Design review of a nanobody against an Erwiniaceae pentapeptide repeat-containing protein

The starting design is a 116-residue nanobody that sits mainly on loops of its target, a pentapeptide repeat-containing protein from Erwiniaceae. All structures and effects on binding described here are computed, not measured in a laboratory.

Target sequence: MTQSLLDITLRDHKCWLRTQGKQGKRADFSFMKLEGASLCHADLRGAVLIGADLNDTDFSGADLRGAILTFASLKNACFADADLRQSNLQGANMTHAYLATALLDGADMKGMRTEGAKLPGKVVKREVCITVIGITLSKR

Starting design: QVQLVESGGGLVRTGGSLRLSCAASGSISRDYMVKWYRQAPGLQREWIATIFRRGKASYASSVEGRFTGSRENEETVYLYLNNLEPEDTAVYYCEVIDFSGAETYWGQGTQVTVSS

The predicted pose of the binder on its target:
Amino acid sequence: MTQSLLDITLRDHKCWLRTQGKQGKRADFSFMKLEGASLCHADLRGAVLIGADLNDTDFSGADLRGAILTFASLKNACFADADLRQSNLQGANMTHAYLATALLDGADMKGMRTEGAKLPGKVVKREVCITVIGITLSKR
Amino acid sequence: QVQLVESGGGLVRTGGSLRLSCAASGSISRDYMVKWYRQAPGLQREWIATIFRRGKASYASSVEGRFTGSRENEETVYLYLNNLEPEDTAVYYCEVIDFSGAETYWGQGTQVTVSS
């Protein structure tokens, strides 16, 4: 799939988001081969990517809130500054993925593979009165 | 700590060319991805290019075919801007994502101005 075709799909998806499903078309990349795609800074809220081949994909800065990535292959993918809050990552393969600066609050990570992945480090806020190196307790 | 410095900007006429560079002031691993952005006055920062960890490059539709990203050595990355138009006027930034690191690195930007 070319970058131009991705741009068209994302434009339709944005219309779908703005009209609450009345116009446009929800992005659905399920089971597609999208290795090495550039989806950086894309608005992918609620997009469906079930079982997609997204190895080596650039998701940096993407808004993936509520996206469905169940069983997606995301080996070596970059999620720098991506928003994955409330996403479904069940069974996703994140082997060697970069997630260090991603937001993951509320994501369903059951069965997600993370071998060699760079996961978020966290800083504990003072109001909790607990200092735990590299951990942020933003939900607590 | 790693600092990125962009350079190569300037004033050019429509149809002209520039070569931007992005150089690191410290050590980064060889396992990195480079991204190029631009920001025109009053507009949001726009992604324009990604040079992937394995050397493949991807471009925004607005610059595809005119801009070329390159990793010519371990310390310097280039963005070749060809056939420039006035709407390409912006501050250009590089970002490096070092996959072995906990942070991404940004440069301070270099100004490109394209006159009619």

Numbering is sequential along each chain, not by an antibody scheme. In CDR1, binder M33 rests against target D58 and C78, while K35 forms a salt bridge with target D58 and a hydrogen bond to S60. In CDR2, T50 and F52 also meet target D58, R53 hydrogen-bonds to the backbone of target N76, and R54 pairs with target D56. Framework Y37 and W47 cover the target around H41. In CDR3, I97 and F99 lie against target C78 and Y98, and E95 sits near the like-charged target D81. Each variant is made from the best design so far, called the template.

If the binder takes on M33L, its predicted engagement with the target is severely impaired. Methionine fits against target D58 and C78, whereas the leucine variant cannot be placed reliably. A shorter, branched side chain may suit this spot less than a flexible one.

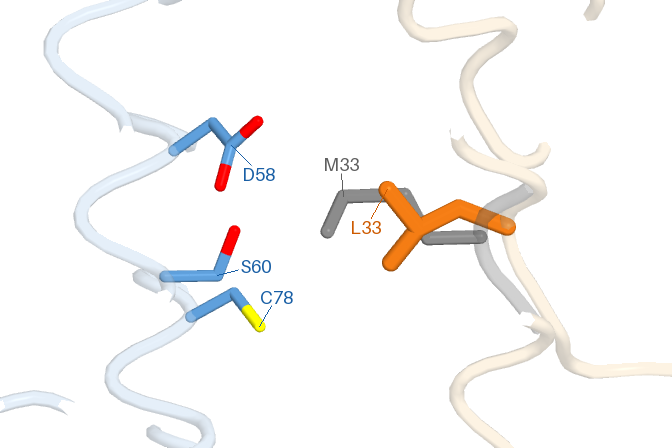
M33L overlaid on the earlier pose, with the old side chain gray, the new one orange, and target D58, S60 and C78 blue. The close-ups each come from a single predicted structure, whose polar contacts are dashed; only those that persist from model to model count as bonds in the text.

With R54I and S58N in place, the binder is expected to bind far worse. No dependable pose emerges. Isoleucine cannot keep the salt bridge to target D56, a plausible cost, though the change at binder S58, which only grazes target Q3 and S38, may contribute.

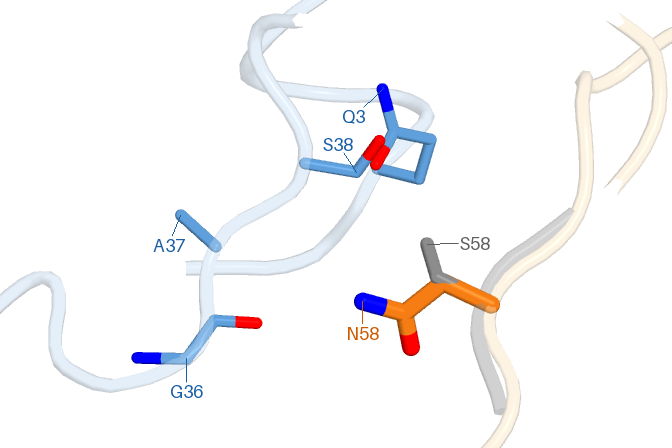
Binder S58N overlaid on the earlier pose, beside target Q3, G36, A37 and S38.

The R53G, Y59F, T104Q form grips the target far less tightly in the prediction. Its placement is uncertain. Glycine removes the side chain that bonds to the backbone of target N76, while binder Y59 and T104 have little contact to lose. That suggests R53G as the cause without isolating it.

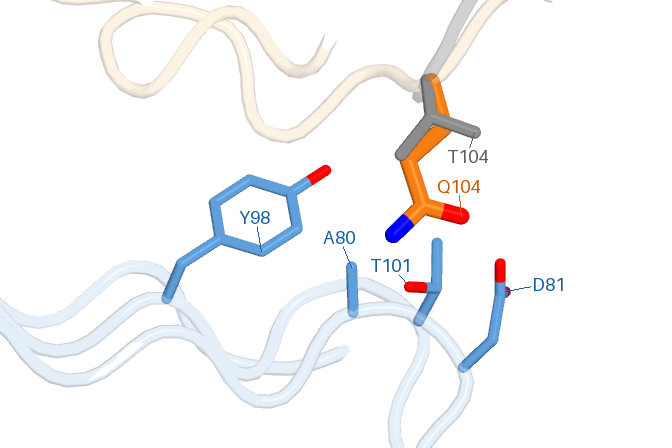
T104Q overlaid on the earlier pose, near target A80, D81 and Y98.

The F52Y, S100N, E103N variant's predicted affinity decreases. Tyrosine adds a hydroxyl to the ring lying against target D58, while binder S100 and E103 only brush target K118 and Y98. Without a trustworthy pose, the cause stays open.

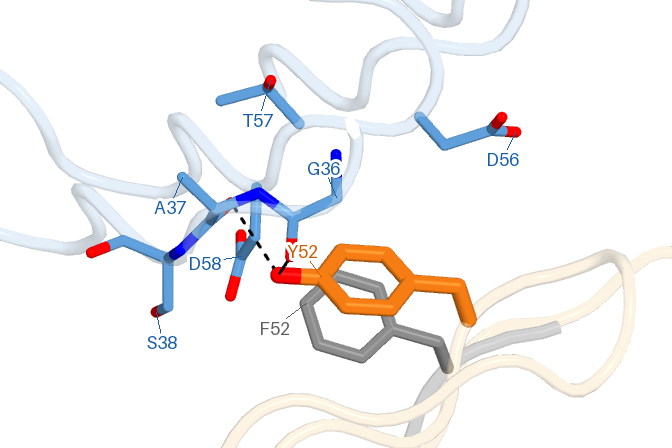
F52Y with target S38, D56 and D58.

If the binder takes on F52N, R54K and E103K, its predicted engagement is greatly enhanced, and this becomes the template. Binder N52 trades ring packing on target D58 for a hydrogen bond to the backbone of D56, and K54 keeps the salt bridge to that residue while also packing against it. Binder K103 only skims target Y98.

The pose moves, adding packing between binder K35 and target C40, W47 and target Q3, and T50 and target D58, and separating binder E95 from target D81. A smaller polar residue and extra positive charge may suit this acidic surface, but no single substitution can take the credit.

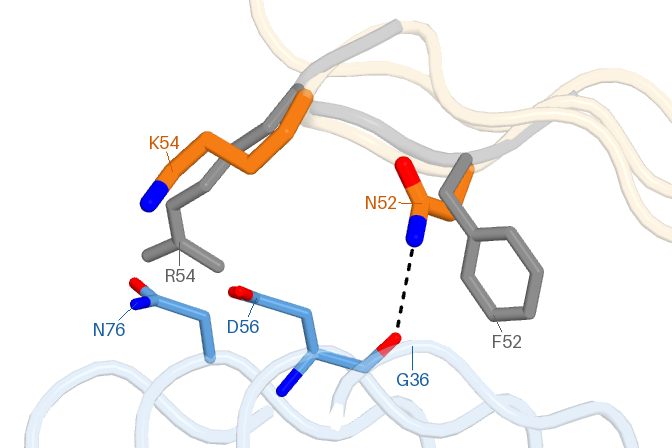
F52N and R54K near target G36, D56 and N76, with the old binder overlaid on the new pose.

With M33L in this new template, the binder is expected to bind worse. Leucine still touches target D58 and C78, but the pose shifts. With the same partners retained, the difference may lie in how well the shapes fit.

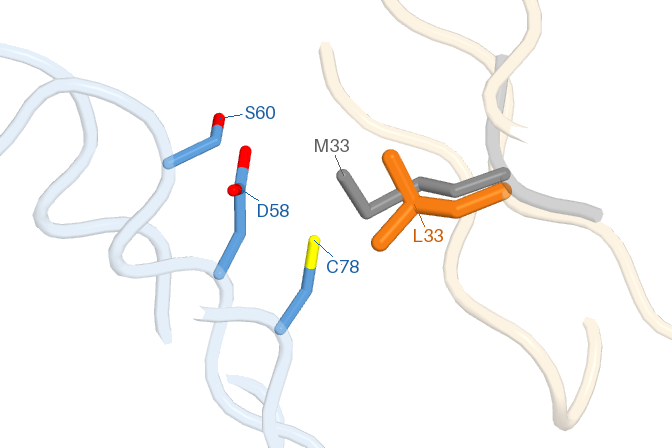
M33L beside target D58, S60 and C78.

The M33L, F99M form is predicted to grip far less tightly. Both original side chains rest on target C78, and the variant finds no reliable pose. Changing them together may disturb a shared nonpolar patch.

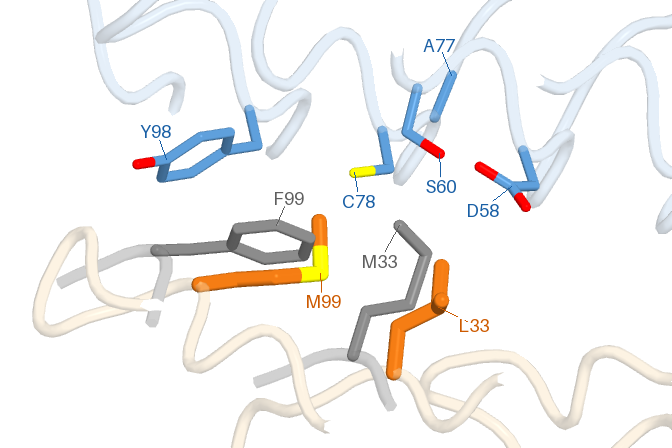
F99M and M33L with target D58, C78 and Y98.

The S27N, I97V variant's computed affinity decreases. Binder position 27 makes no lasting contact either way. At 97, the smaller valine meets target Y98 in a shifted pose, where the template's isoleucine meets C78, so lost nonpolar bulk is a possible explanation.

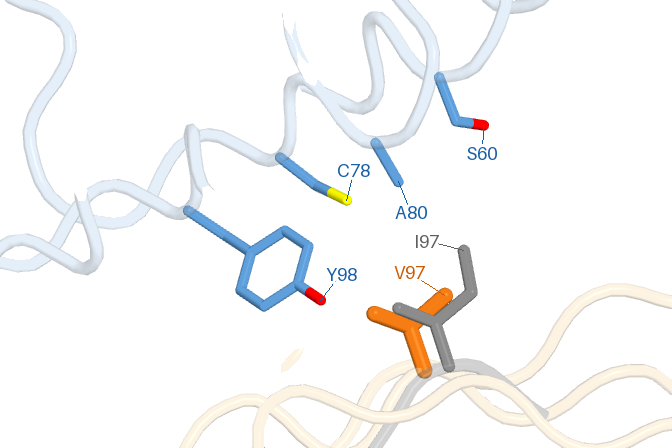
I97V among target S60, C78, A80 and Y98.

If the binder takes on S100D and A102V, its modelled engagement is enhanced, and both are carried forward. The pose adjusts, and valine settles against target Y98, which alanine hardly reaches. Binder D100 still only grazes target K118, though their opposite charges may attract. Either change could account for the gain.

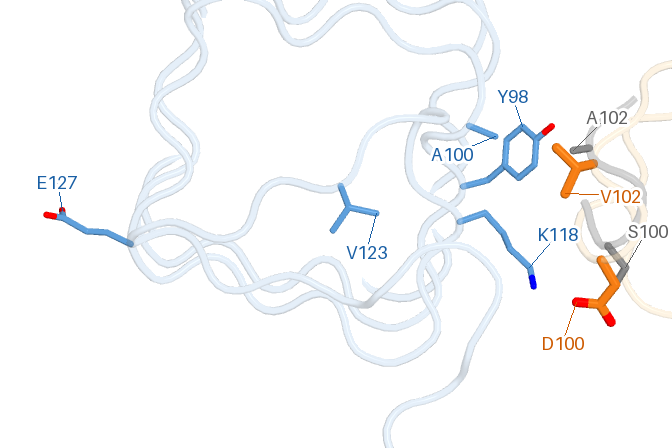
A102V and S100D near target Y98, A100 and K118.

With M33L and F99M in the updated template, the binder is expected to bind far worse. Binder M99 keeps target C78 and Y98, but L33 loses target D58 and retains only C78. The pose moves and binder V102 comes off target Y98, suggesting that the disturbance spreads beyond the substituted sites.

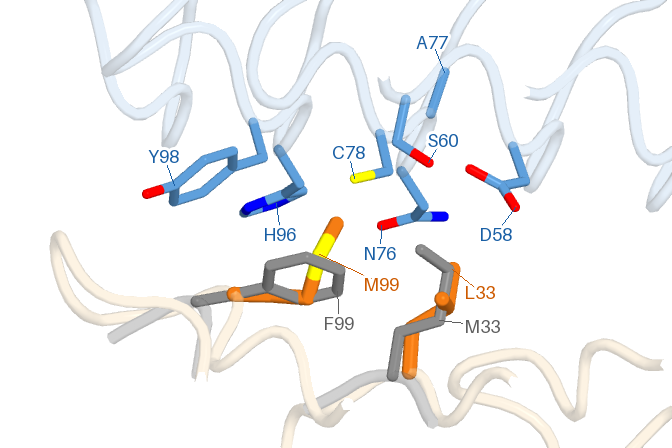
F99M and M33L beside target D58, N76, C78 and Y98.

The V34A form is predicted to grip more tightly and becomes the template. Neither residue makes a steady contact with the target, so contacts do not explain the gain. An indirect effect on the neighbouring binder M33 and K35 is possible.

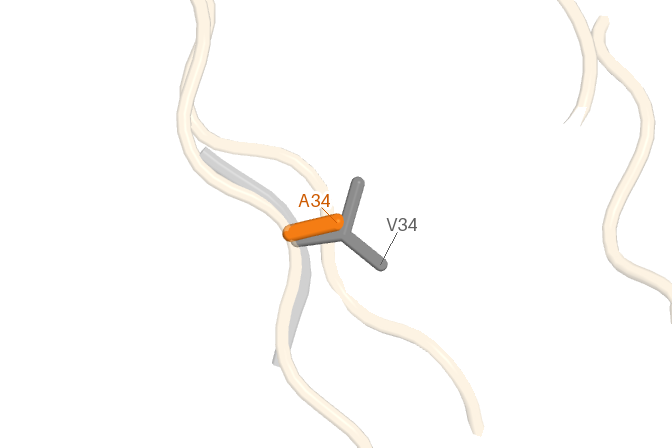
V34A, with no target residue near enough to be drawn.

The M33L, F99M, V102D variant's predicted affinity is roughly maintained, and the template stays. Binder L33 and M99 keep their predecessors' packing partners. D102 still lies against target Y98, adding a hydrogen bond to it and a salt bridge to target K118.

Binder M99 and D100 also gain backbone hydrogen bonds to target K118, and T50 bonds to target S38, while K35 loses its packing on target C40 and I97 on target Y98. The new polar contacts may offset a cost from leucine, although the template now also carries A34.

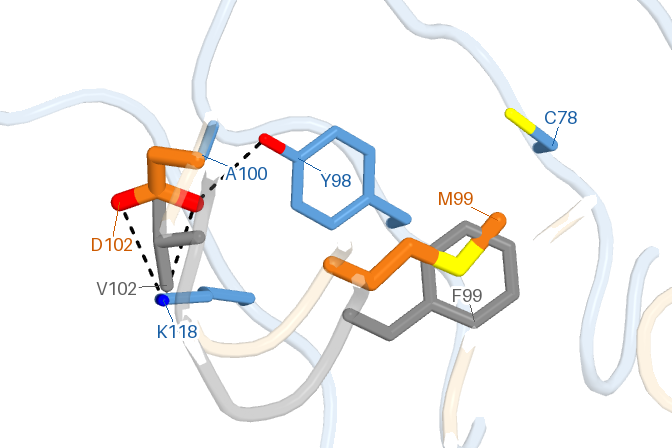
F99M and V102D with target C78, Y98 and K118.

If the binder takes on K35F, I97L and D100Y, its predicted engagement is severely impaired. No convincing pose remains. Phenylalanine cannot reproduce lysine's bonds to target D58 and S60, leucine reshapes the side chain facing target A80 and Y98, and tyrosine removes a negative charge near target K118. Any of these may contribute.

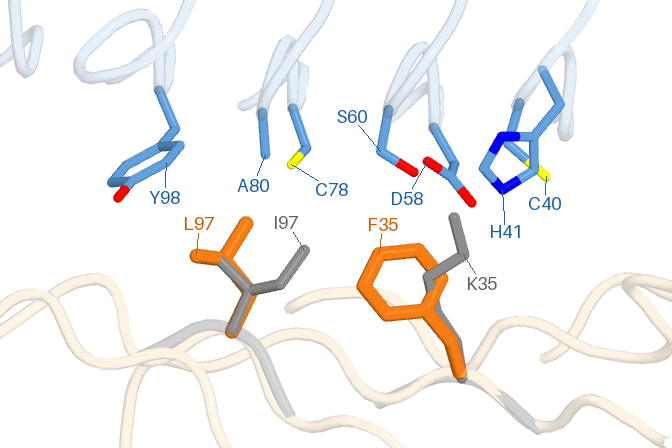
K35F and I97L overlaid on the earlier pose, with target D58, S60, A80 and Y98.

With K35Y and K103E in place, the binder is expected to bind far worse. Its position on the target is unresolved. Tyrosine gives up the charge that pairs with target D58, and glutamate, at a site with little contact, makes the binder more negative still, which may disfavor an acidic partner.

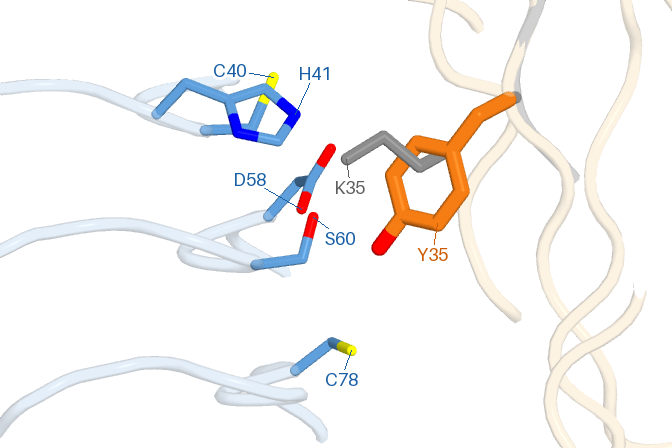
K35Y overlaid on the earlier pose, near target C40, D58 and S60.

The F99M form is predicted to grip about as tightly, and the template keeps F99. Methionine covers target C78 and Y98 as phenylalanine does, suggesting that an aromatic ring is dispensable in this template.

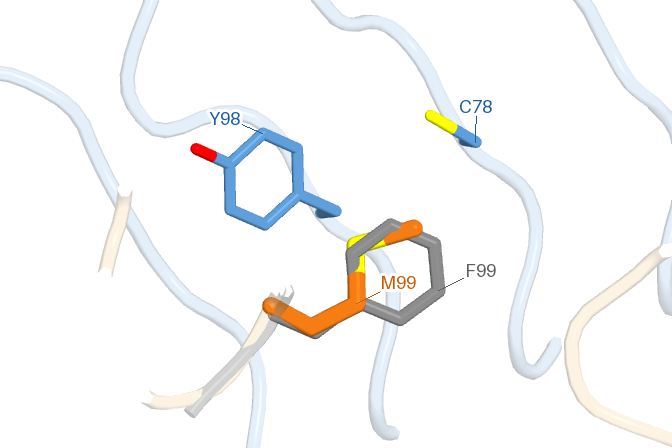
F99M beside target C78 and Y98.

The K35N, N52T, R53Y variant's computed affinity decreases sharply. It cannot be positioned with confidence. The template's K35 bonds to target D58 and S60, its N52 to the backbone of target D56, and its R53 to the backbones of target N76 and H96. Replacing them together probably disrupts this polar network, and it also removes positive charge.

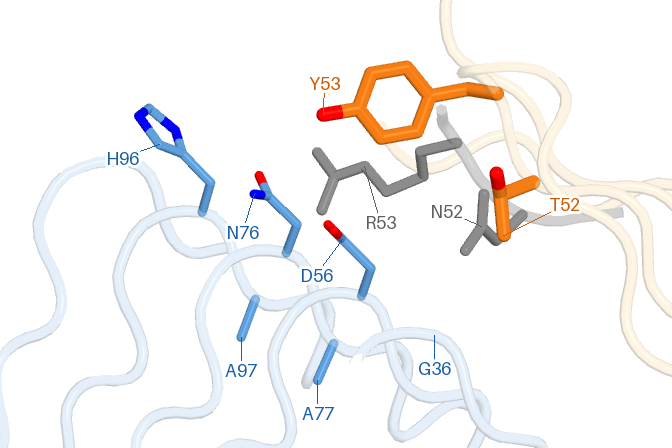
R53Y and N52T overlaid on the earlier pose, with target D56, N76 and H96.

If the binder takes on K54R and F99L, its modelled engagement is impaired. Arginine forms a salt bridge with target D56, which lysine only leans against in this template. However, L99 loses target C78 while keeping Y98, and binder I97 loses target Y98. The lost packing may outweigh the added charge pair.

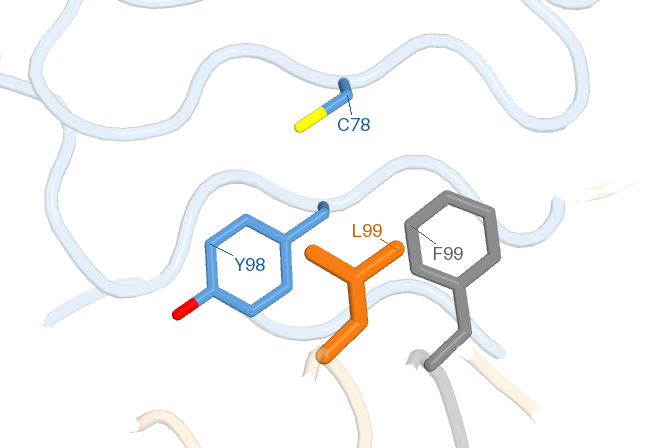
F99L beside target C78 and Y98.

With K35R, R53N and F99Y in place, the binder is expected to bind far worse. R35 keeps the bonds to target D58 and S60 but leaves C40. The shorter N53 hydrogen-bonds to target N76 but lacks arginine's bonds to the target backbone. Y99 retains target C78 and Y98, yet binder N52 loses its bond to target D56 and V102 its packing on target Y98. These scattered losses may add up.

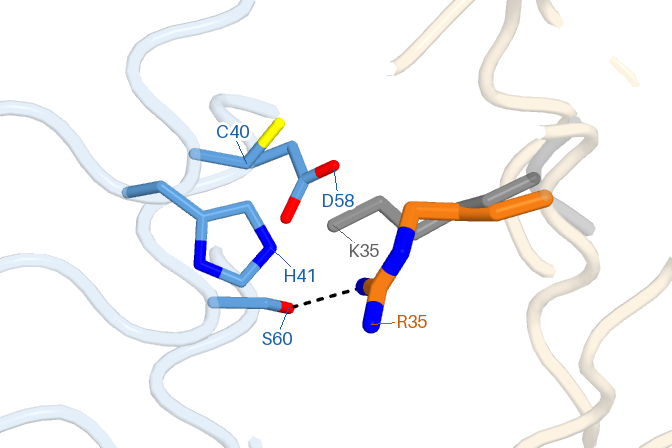
K35R among target C40, H41, D58 and S60.

The best design overall carries V34A, F52N, R54K, S100D, A102V and E103K. It is predicted to bind far better than the start, with a confidently modelled interface.

Final design: QVQLVESGGGLVRTGGSLRLSCAASGSISRDYMAKWYRQAPGLQREWIATINRKGKASYASSVEGRFTGSRENEETVYLYLNNLEPEDTAVYYCEVIDFDGVKTYWGQGTQVTVSS

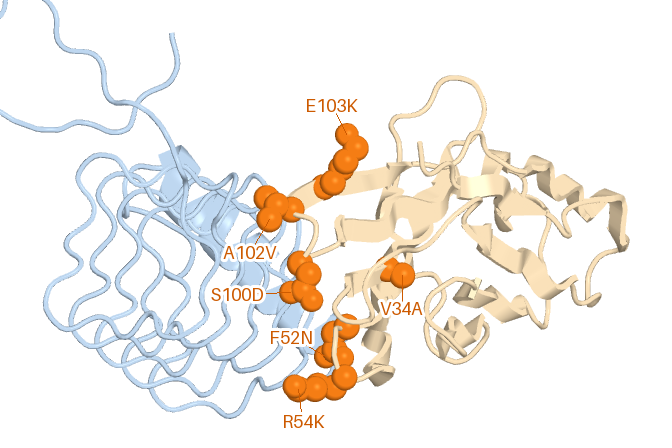
The final complex, with the target pale blue, the binder pale orange, and side chains that differ from the start as orange spheres.

Against the target's acidic D56 and D58, the predictions favor positive and polar binder residues: lysine at 35 reaching target D58 and S60, threonine at 50, asparagine at 52 and lysine at 54, with arginine at 53 reaching the target backbone at N76 and H96. Binder Y37 and W47 supply aromatic contacts around target C40 and H41, and binder S61 hydrogen-bonds to target D7.

Around target C78 and Y98, they favor nonpolar packing from binder M33, I97, V102 and either phenylalanine or methionine at 99. Alanine is preferred to valine at binder 34. Aspartate at 100 and lysine at 103 belong to favorable combinations, while aspartate at 102 can reach target K118 but shows no net gain in the combination tested.

The predictions argue against leucine at binder 33 and, less directly, against shortening 97 or placing leucine at 99. They also discourage replacing binder K35 or R53: every variant that does so is predicted to bind far worse, although each carries other substitutions too.